Designing a nanobody against EutP

The target is the ethanolamine utilization protein EutP from Halanaerobium, or possibly one domain of it: MKKAMLIGKSGSGKTTLIQLLSSEKIRYNKTQAMEYYPEFIDTPGEYIESRRYYNAIISSVDQCENMVLVQAATDHDSVFPPNFAKTFNQNILGVITKIDKDSAQIEQAEKILQRAGVNKIFKISSITKEGLAELKKYLKIK

The starting binder is a nanobody of 112 residues: EVQLVESGGGLVQAGGSLRLSCVASGISLDMYANAWYRQPPGNERDWVATIIVDRTSYADSVKGRFTVSRDNAKNTLYLQMNSLEPEDTATYYCWDHDYQIWGQGTLVTVSS

Modelled complex:
């Protein structure tokens, strides 16, 4: 069973997050479809942005222990349906990315994830490494 | 024009039941992500229930008493409300996430 399925808008930093969390160095090929890594499933941003792909998310999530909703602190819009997270049985968490950016609005990103039904939220920067160790420990990644 | 129109509200005694309907019109609607909200008098709009494809979730205050469902052939979202309590008094709104639109609301009043 995989560690996590990552779901978030295009440009939310999912790819970078997977690279930072992975036990192995990842060779990365962008596609229009789900990306299956050893420990993670990456969803194309279009899958949560577009109504017709909810079935693909639903059918794949059972392969994962955790479901991770990713929101960039620099993005003021939400793509997640209200309480989307509560419709799944997986362990749910949120990750706020890009918290180091001058335009970051961390409190707004928290509210977006909370409205999506997420209670456990991690705040990370890929540049400063803030929050990464705690997230790795929570996901049980070495 | 895409519109959502709620109906089925009214006055009901505590312990009673109501079934709300939300009819989509203006286009053929494939309703994958929908929700019900309610706004009690003098308060903010609160989330009640979400349906995504065939998965549902409910606010703790209504769980076990309310059921959200959908009939795609009729372009209609439903909220079956059982064991109604005075605290359920509110204007009920449907929401479509894909079109980012609200209905105009239907008033439910639960008397003791």
């Amino acid at each position: 069973m995989k560690k996590a399925m990552l779901i978030g808008k295009s440009g939310s930093g999912k790819t970078t997050l997977i690279q930072l969390l992975s036990s192995e160095k990842i060779r990365y090929n962008k596609t229009q479809a789900m990306e299956y890594y050893p420990e993670f499933i990456d969803t194309p941003g279009e899958y949560i942005e577009s109504r017709r792909y909810y079935n693909a998310i639903i059918s794949s999530v059972d392969q994962c222990e955790n479901m991770v909703l990713v929101q960039a602190a620099t993005d003021h819009d939400s793509v997640f349906p209200p309480n989307f997270a509560k419709t799944f049985n997986q362990n749910i968490l949120g990750v706020i990315t890009k918290i180091d950016k001058d335009s970051a609005q961390i409190e707004q990103a928290e509210k977006i994830l909370q409205r999506a039904g997420v209670n456990k939220i991690f705040k990370i920067s890929s540049i400063t490494k803030e929050g990464l160790a705690e997230l790795k420990k929570y996901l049980k990644i070495k | 024009e895409v519109q959502l129109v709620e109906s089925g509200g009214g006055l009901v005694q505590a312990g009673g039941s109501l079934r709300l309907s939300c009819v989509a019109s203006g286009i053929s609607l494939d309703m994958y992500a929908n929700a019900w909200y309610r706004q009690p008098p003098g308060n903010e709009r609160d989330w009640v229930a979400t349906i995504i494809v065939d998965r549902t979730s409910y606010a703790d205050s209504v769980k076990g008493r309310f059921t959200v469902s959908r009939d795609n052939a009729k372009n209609t979202l439903y909220l079956q409300m059982n064991s109604l309590e005075p605290e359920d008094t509110a204007t009920y709104y449907c929401w479509d996430h894909d079109y980012q639109i609200w209905g105009q609301g239907t008033l439910v009043t639960v008397s003791s």

The site on the target combines helical residues, including Arg51, Tyr54, Ile58, Phe84 and Thr87, with loop residues such as Val79, Pro81, Pro82 and Phe88. Of the binder's three recognition loops, CDR1 starts out against Arg51, Tyr54 and Pro81, CDR2 reaches from Tyr54 across to Phe88, and CDR3 meets Arg51, Val79 and the two prolines. Each chain is numbered sequentially, without an antibody numbering scheme. Every structure and every effect on binding here is computed, not measured.

1. What does Ala33Val, in the binder's CDR1, do? It makes the modelled interaction much weaker. Ala33 rests against the target's Tyr54 and Pro81, whereas the valine design cannot be placed reliably on the target. The space probably holds a methyl group but not a branched side chain. The starting sequence remains the working design.

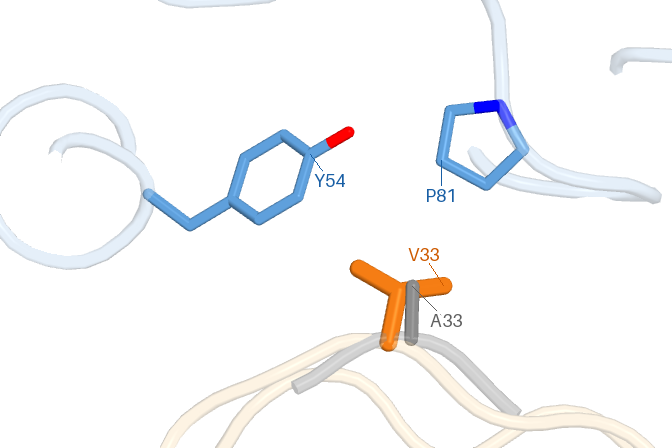
Ala33Val beside Tyr54 and Pro81, with the old side chain gray, the new one orange and the target's residues blue. Throughout, dashed lines are the polar contacts of just the one model drawn; only those that persist from model to model count as bonds in the text.

2. How does Tyr32Asn fare, one position earlier? The modelled interaction gets stronger. Tyrosine touched the target's Arg51 and Tyr54, and asparagine keeps only Arg51. That arginine, however, gains a backbone hydrogen bond from binder Ser28 and a salt bridge with binder Asp98, suggesting that removing the ring lets it reach polar partners. This becomes the working design.

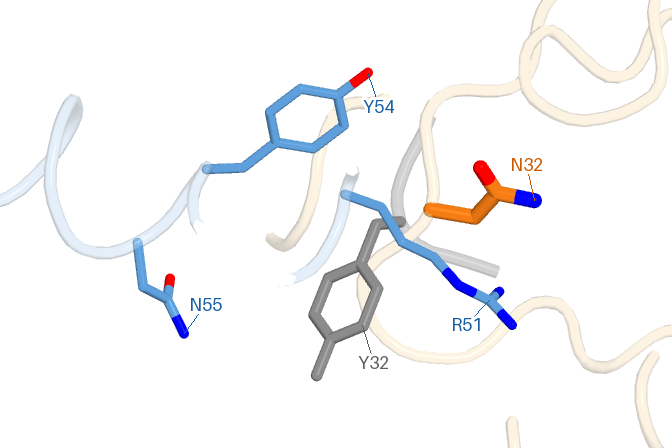
Tyr32Asn with target residues Arg51, Tyr54 and Asn55.

3. What follows from Ile52Leu in CDR2? The predicted interaction strengthens, and the change is kept. Both side chains touch the target's Tyr54 and Phe84, but leucine trades Pro81 for Phe88, while binder Trp47 loses a contact with target Lys86. Leucine branches farther from the backbone, which may suit this aromatic patch better.

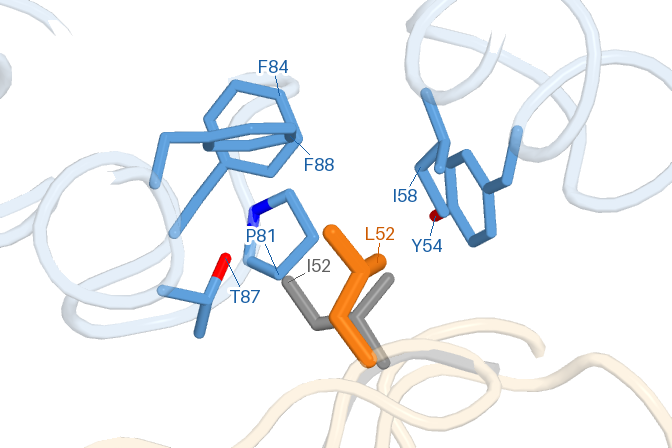
Ile52Leu among the target's Tyr54, Pro81, Phe84 and Phe88.

4. What happens with Trp95Ile in CDR3? The modelled interaction becomes far weaker, so tryptophan stays. Isoleucine still touches the target's Pro82, but the binder shifts, and target Arg51 loses its bonds to binder Ser28, Asp30 and Asp98. The broad indole ring seems to help set the position of the whole binder.

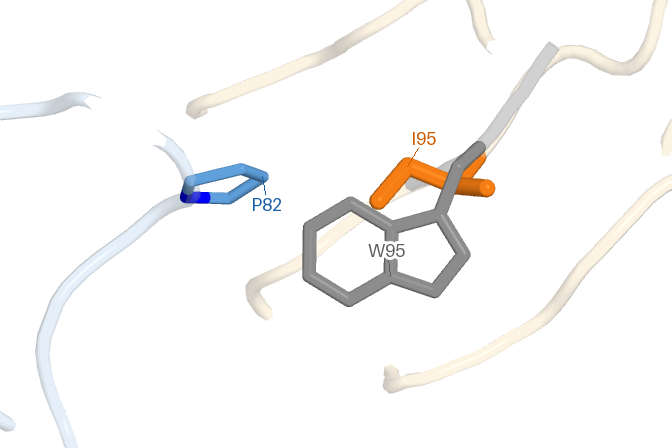
Trp95Ile next to the target's Pro82.

5. Where does Ser57Ala, in CDR2, lead? It gives a stronger modelled interaction and joins Asn32 and Leu52 in the working design. Alanine gives up serine's hydrogen bond to the backbone of target Asn83 but still lies against Lys86 and Thr87. The contacts alone do not explain the gain, though the bond may not have repaid the cost of stripping water from the hydroxyl.

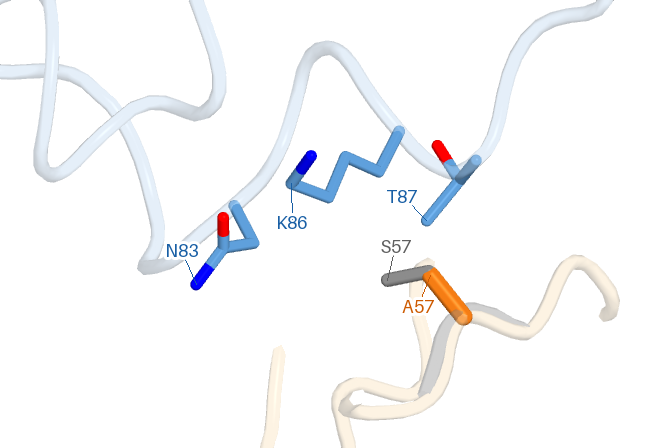
Ser57Ala with the target's Asn83, Lys86 and Thr87.

6. How does CDR3 respond to His97Phe? The predicted interaction weakens sharply, and the change is dropped. Histidine hydrogen-bonds to the backbone of target Val79 and leans on Pro81, while the phenylalanine design has no convincing bound arrangement. Its ring is larger and cannot make that bond, and either difference could matter.

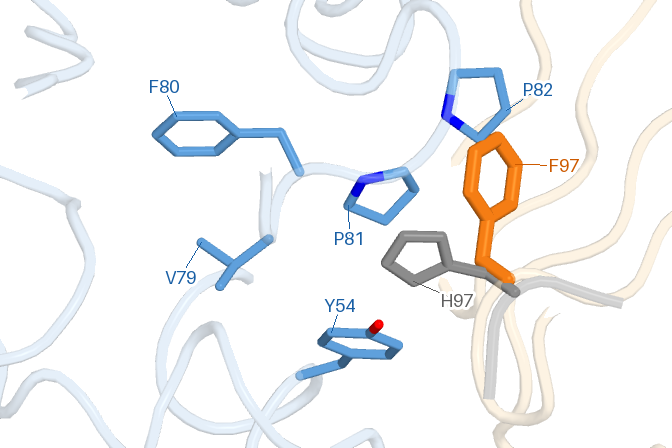
His97Phe, laid onto the earlier design's pose, near target Val79, Phe80 and Pro81.

7. What if Asn32Tyr restores the original CDR1 residue? The modelled interaction gets weaker, so asparagine stays. Tyrosine keeps the contact with target Arg51 and adds a hydrogen bond to it, but binder Asp98 loses its salt bridge. Together with design 2, this suggests that the salt bridge is worth more than what the tyrosine offers.

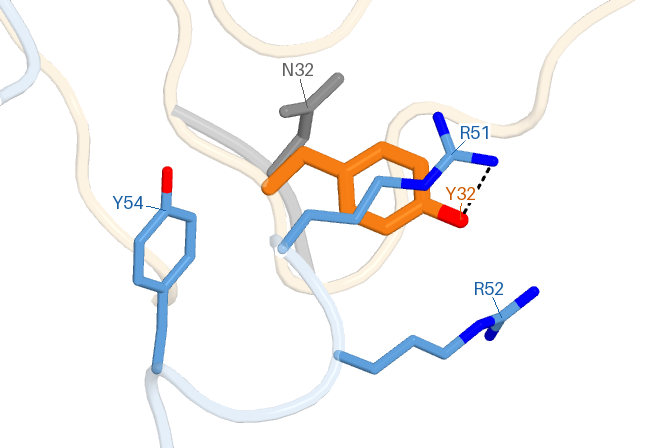
Asn32Tyr beside the target's Arg51, Arg52 and Tyr54.

8. What comes of Leu29Ala in CDR1? Predicted binding is about the same, and the working design keeps leucine. Either residue only grazes the target's Arg51. Other contacts reshuffle: binder Asn32 moves from Arg51 to Tyr54, for example, and binder Ser28 loses its hydrogen bond while His97 gains target Phe80. The gains and losses appear to cancel.

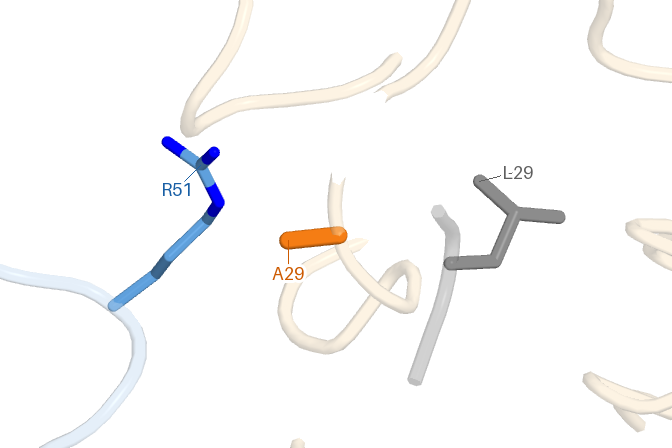
Leu29Ala near target Arg51, with the old binder laid onto the new pose.

9. What about Ser28Asn, next door? The modelled interaction holds level, and serine is retained. Both residues hydrogen-bond to the target's Arg51 through their backbone, which probably explains why this exchange of side chains matters so little.

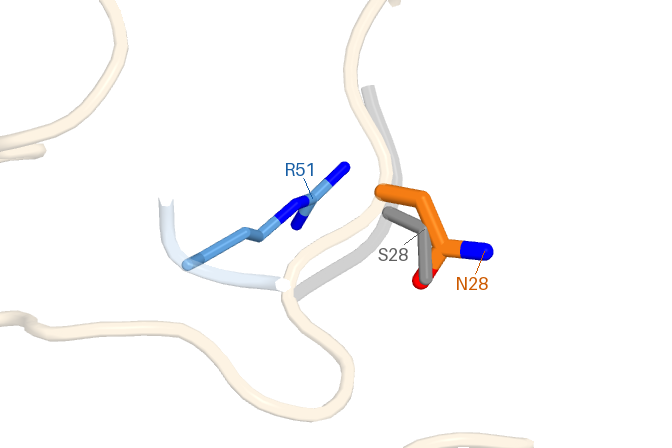
Ser28Asn with the target's Arg51.

10. How does Leu52Gln play out in CDR2? A much weaker modelled interaction results, so leucine remains. It sits against the target's Tyr54, Phe84 and Phe88, and with glutamine no dependable placement emerges. A polar amide among these rings would probably shed water without finding enough hydrogen-bond partners.

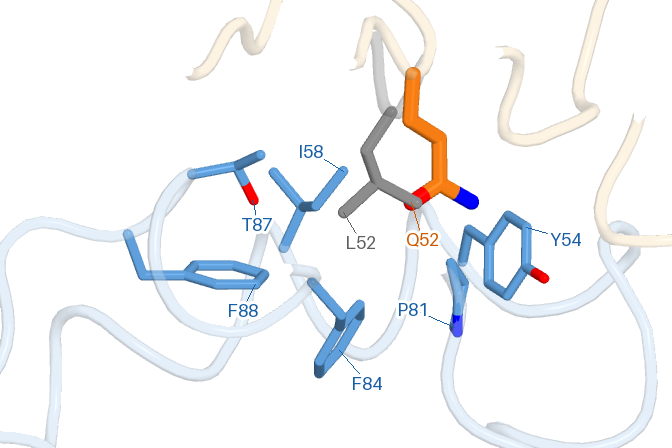
Leu52Gln, laid onto the earlier design's pose, among target Tyr54, Phe84 and Phe88.

11. What is the effect of Arg55Leu, also in CDR2? The predicted interaction is essentially unchanged, and arginine stays. Leucine keeps the contacts with target Ile58, Thr87 and Phe88 but lacks the hydrogen bond to the Thr87 backbone. Much of arginine's contribution may therefore come from its hydrocarbon stem.

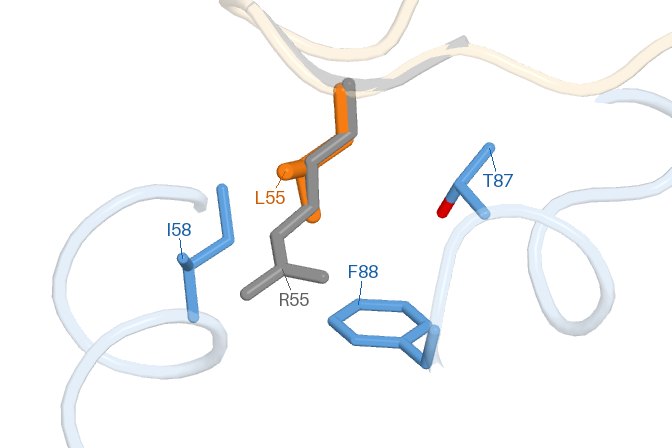
Arg55Leu against the target's Ile58, Thr87 and Phe88.

12. What does His97Glu do in CDR3? It weakens the modelled interaction and is set aside. Glutamate still touches target Pro81 but loses the hydrogen bond to the Val79 backbone. New contacts from binder Leu52 to Thr87 and binder Asp98 to Arg51 do not compensate. A charged carboxylate cannot donate a hydrogen bond as histidine can, so this result, like design 6, points to that bond.

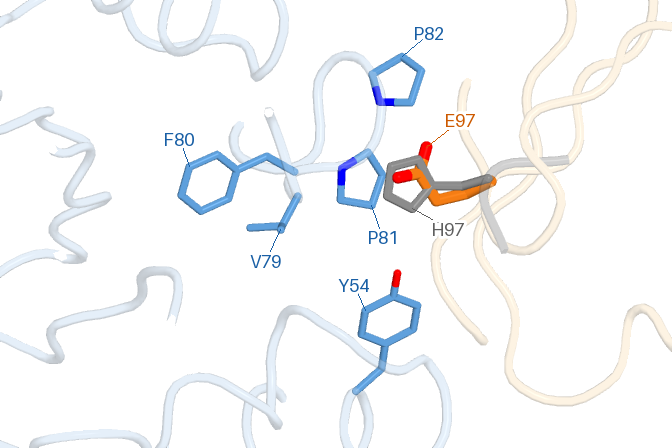
His97Glu near the target's Val79, Phe80 and Pro81.

13. How does Arg55Asp fare in CDR2? The modelled interaction gets far weaker, and the change is discarded. Arginine lay along the target's Ile58, Thr87 and Phe88, but this design cannot be positioned with confidence. Aspartate probably offers too little hydrocarbon and holds its charge too close to a largely nonpolar patch.

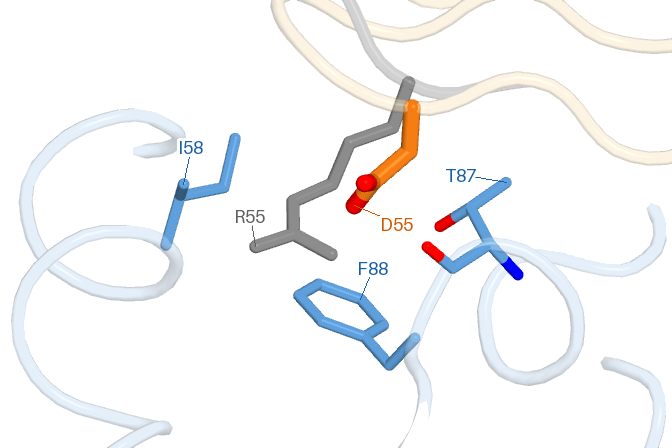
Arg55Asp, laid onto the earlier design's pose, with target Ile58, Thr87 and Phe88.

14. What happens when Asp30Glu lengthens a CDR1 side chain? Predicted binding hardly moves, so aspartate stays. The charge is the same, and the backbone hydrogen bond to target Arg51 survives. The extra methylene apparently has nothing to add.

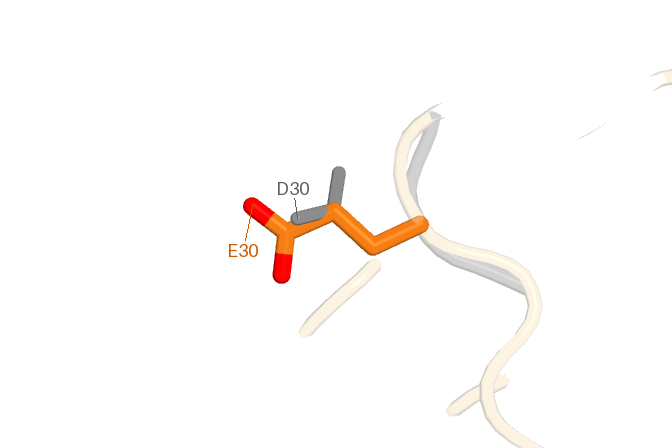
Asp30Glu, with no target residue close enough to be drawn.

15. Where does Ala35Met, at the end of CDR1, lead? The modelled interaction is much weaker, and alanine is kept. Alanine only brushes target Pro82, whereas methionine presses on Pro81 and Pro82. Binder His97 gains Pro82 and Asp98 gains Tyr54, but binder Ser28 and Asn32 lose Arg51, and Tyr37 loses Pro82. The added bulk seems to displace more useful contacts than it creates.

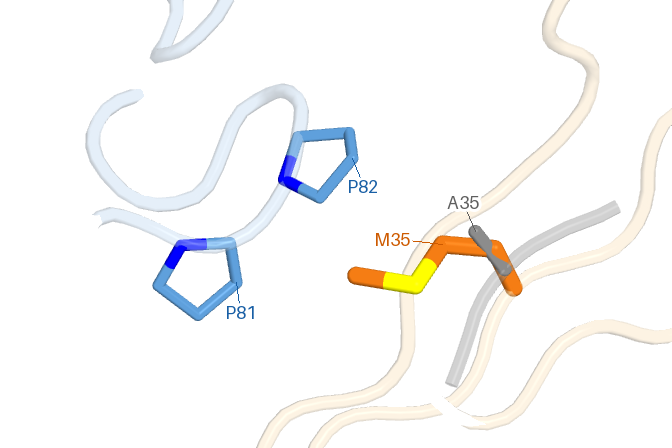
Ala35Met beside the target's Pro81 and Pro82.

16. And what does Ala35Gln do at that position? The predicted interaction gets weaker, leaving the working design as it is. Glutamine reaches target Pro82, and the binder's CDR3 gains the same contacts as with methionine. Target Arg51, though, loses its links to Ser28 and Asn32 and its salt bridge with Asp98. Both longer residues thus appear to disturb the network around that arginine.

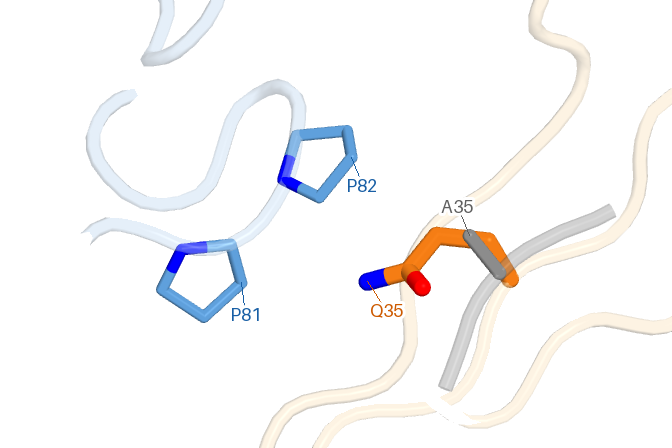
Ala35Gln beside the target's Pro81 and Pro82.

17. What follows from Met31Leu in CDR1? The modelled interaction is about as strong as before, and methionine remains. Methionine rests on the target's Asn55, while leucine only skims Arg51, Tyr54 and Asn55. The closer contact with Asn55 probably contributes little.

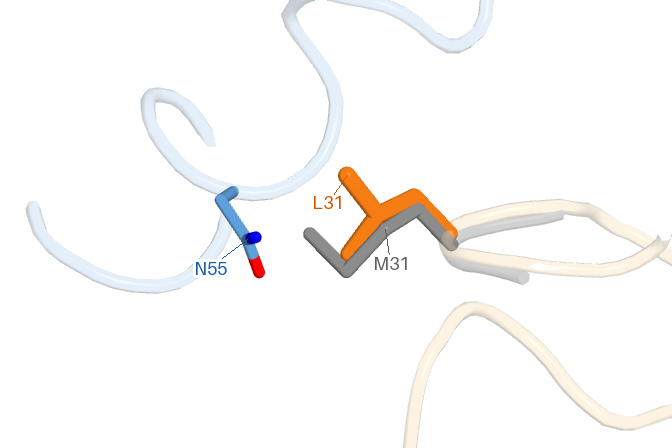
Met31Leu near the target's Asn55.

18. How does CDR2 respond to Arg55Tyr? The modelled interaction weakens greatly, so arginine is retained. Its contacts with target Ile58, Thr87 and Phe88 give way to an uncertain binding arrangement. Since leucine is tolerated here, the difficulty may be the rigid, bulky shape of the ring.

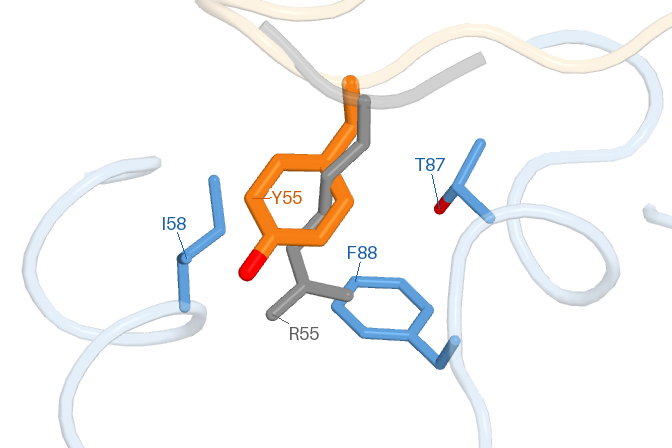
Arg55Tyr with the target's Ile58, Thr87 and Phe88.

The best design overall is design 5, which carries Tyr32Asn, Ile52Leu and Ser57Ala. Its interface is confidently predicted, and its modelled interaction is much stronger than that of the starting binder.

Its sequence is: EVQLVESGGGLVQAGGSLRLSCVASGISLDMNANAWYRQPPGNERDWVATILVDRTAYADSVKGRFTVSRDNAKNTLYLQMNSLEPEDTATYYCWDHDYQIWGQGTLVTVSS

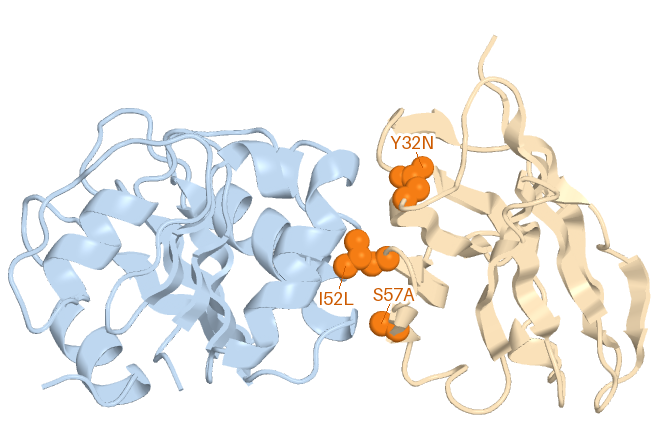
The final complex, with the target pale blue, the binder pale orange and the side chains that differ from the start as orange spheres.

On the target's nonpolar surface, the predictions favor closely fitted aliphatic side chains. Binder position 52 does best with leucine against Tyr54, Phe84 and Phe88. Position 55 accepts arginine or leucine along Ile58, Thr87 and Phe88, and position 57 prefers alanine to serine. Around the target's two prolines, they favor the binder's large Trp95, hydrogen-bonding His97 and small Ala33 and Ala35. Binder Tyr37, Trp47, Thr50 and Val53 also line the interface, though no design tests them.

At the target's Arg51, the predictions favor a polar network of backbone hydrogen bonds from binder positions 28 and 30 and a salt bridge from Asp98, with a compact asparagine at 32. The changes tried at binder positions 28 to 31 make little predicted difference. What the predictions advise against is added bulk at 32, 33 or 35, a polar amide at 52, a short acid or an aromatic ring at 55, a smaller side chain at 95, and losing the hydrogen bond from 97 to the target's backbone.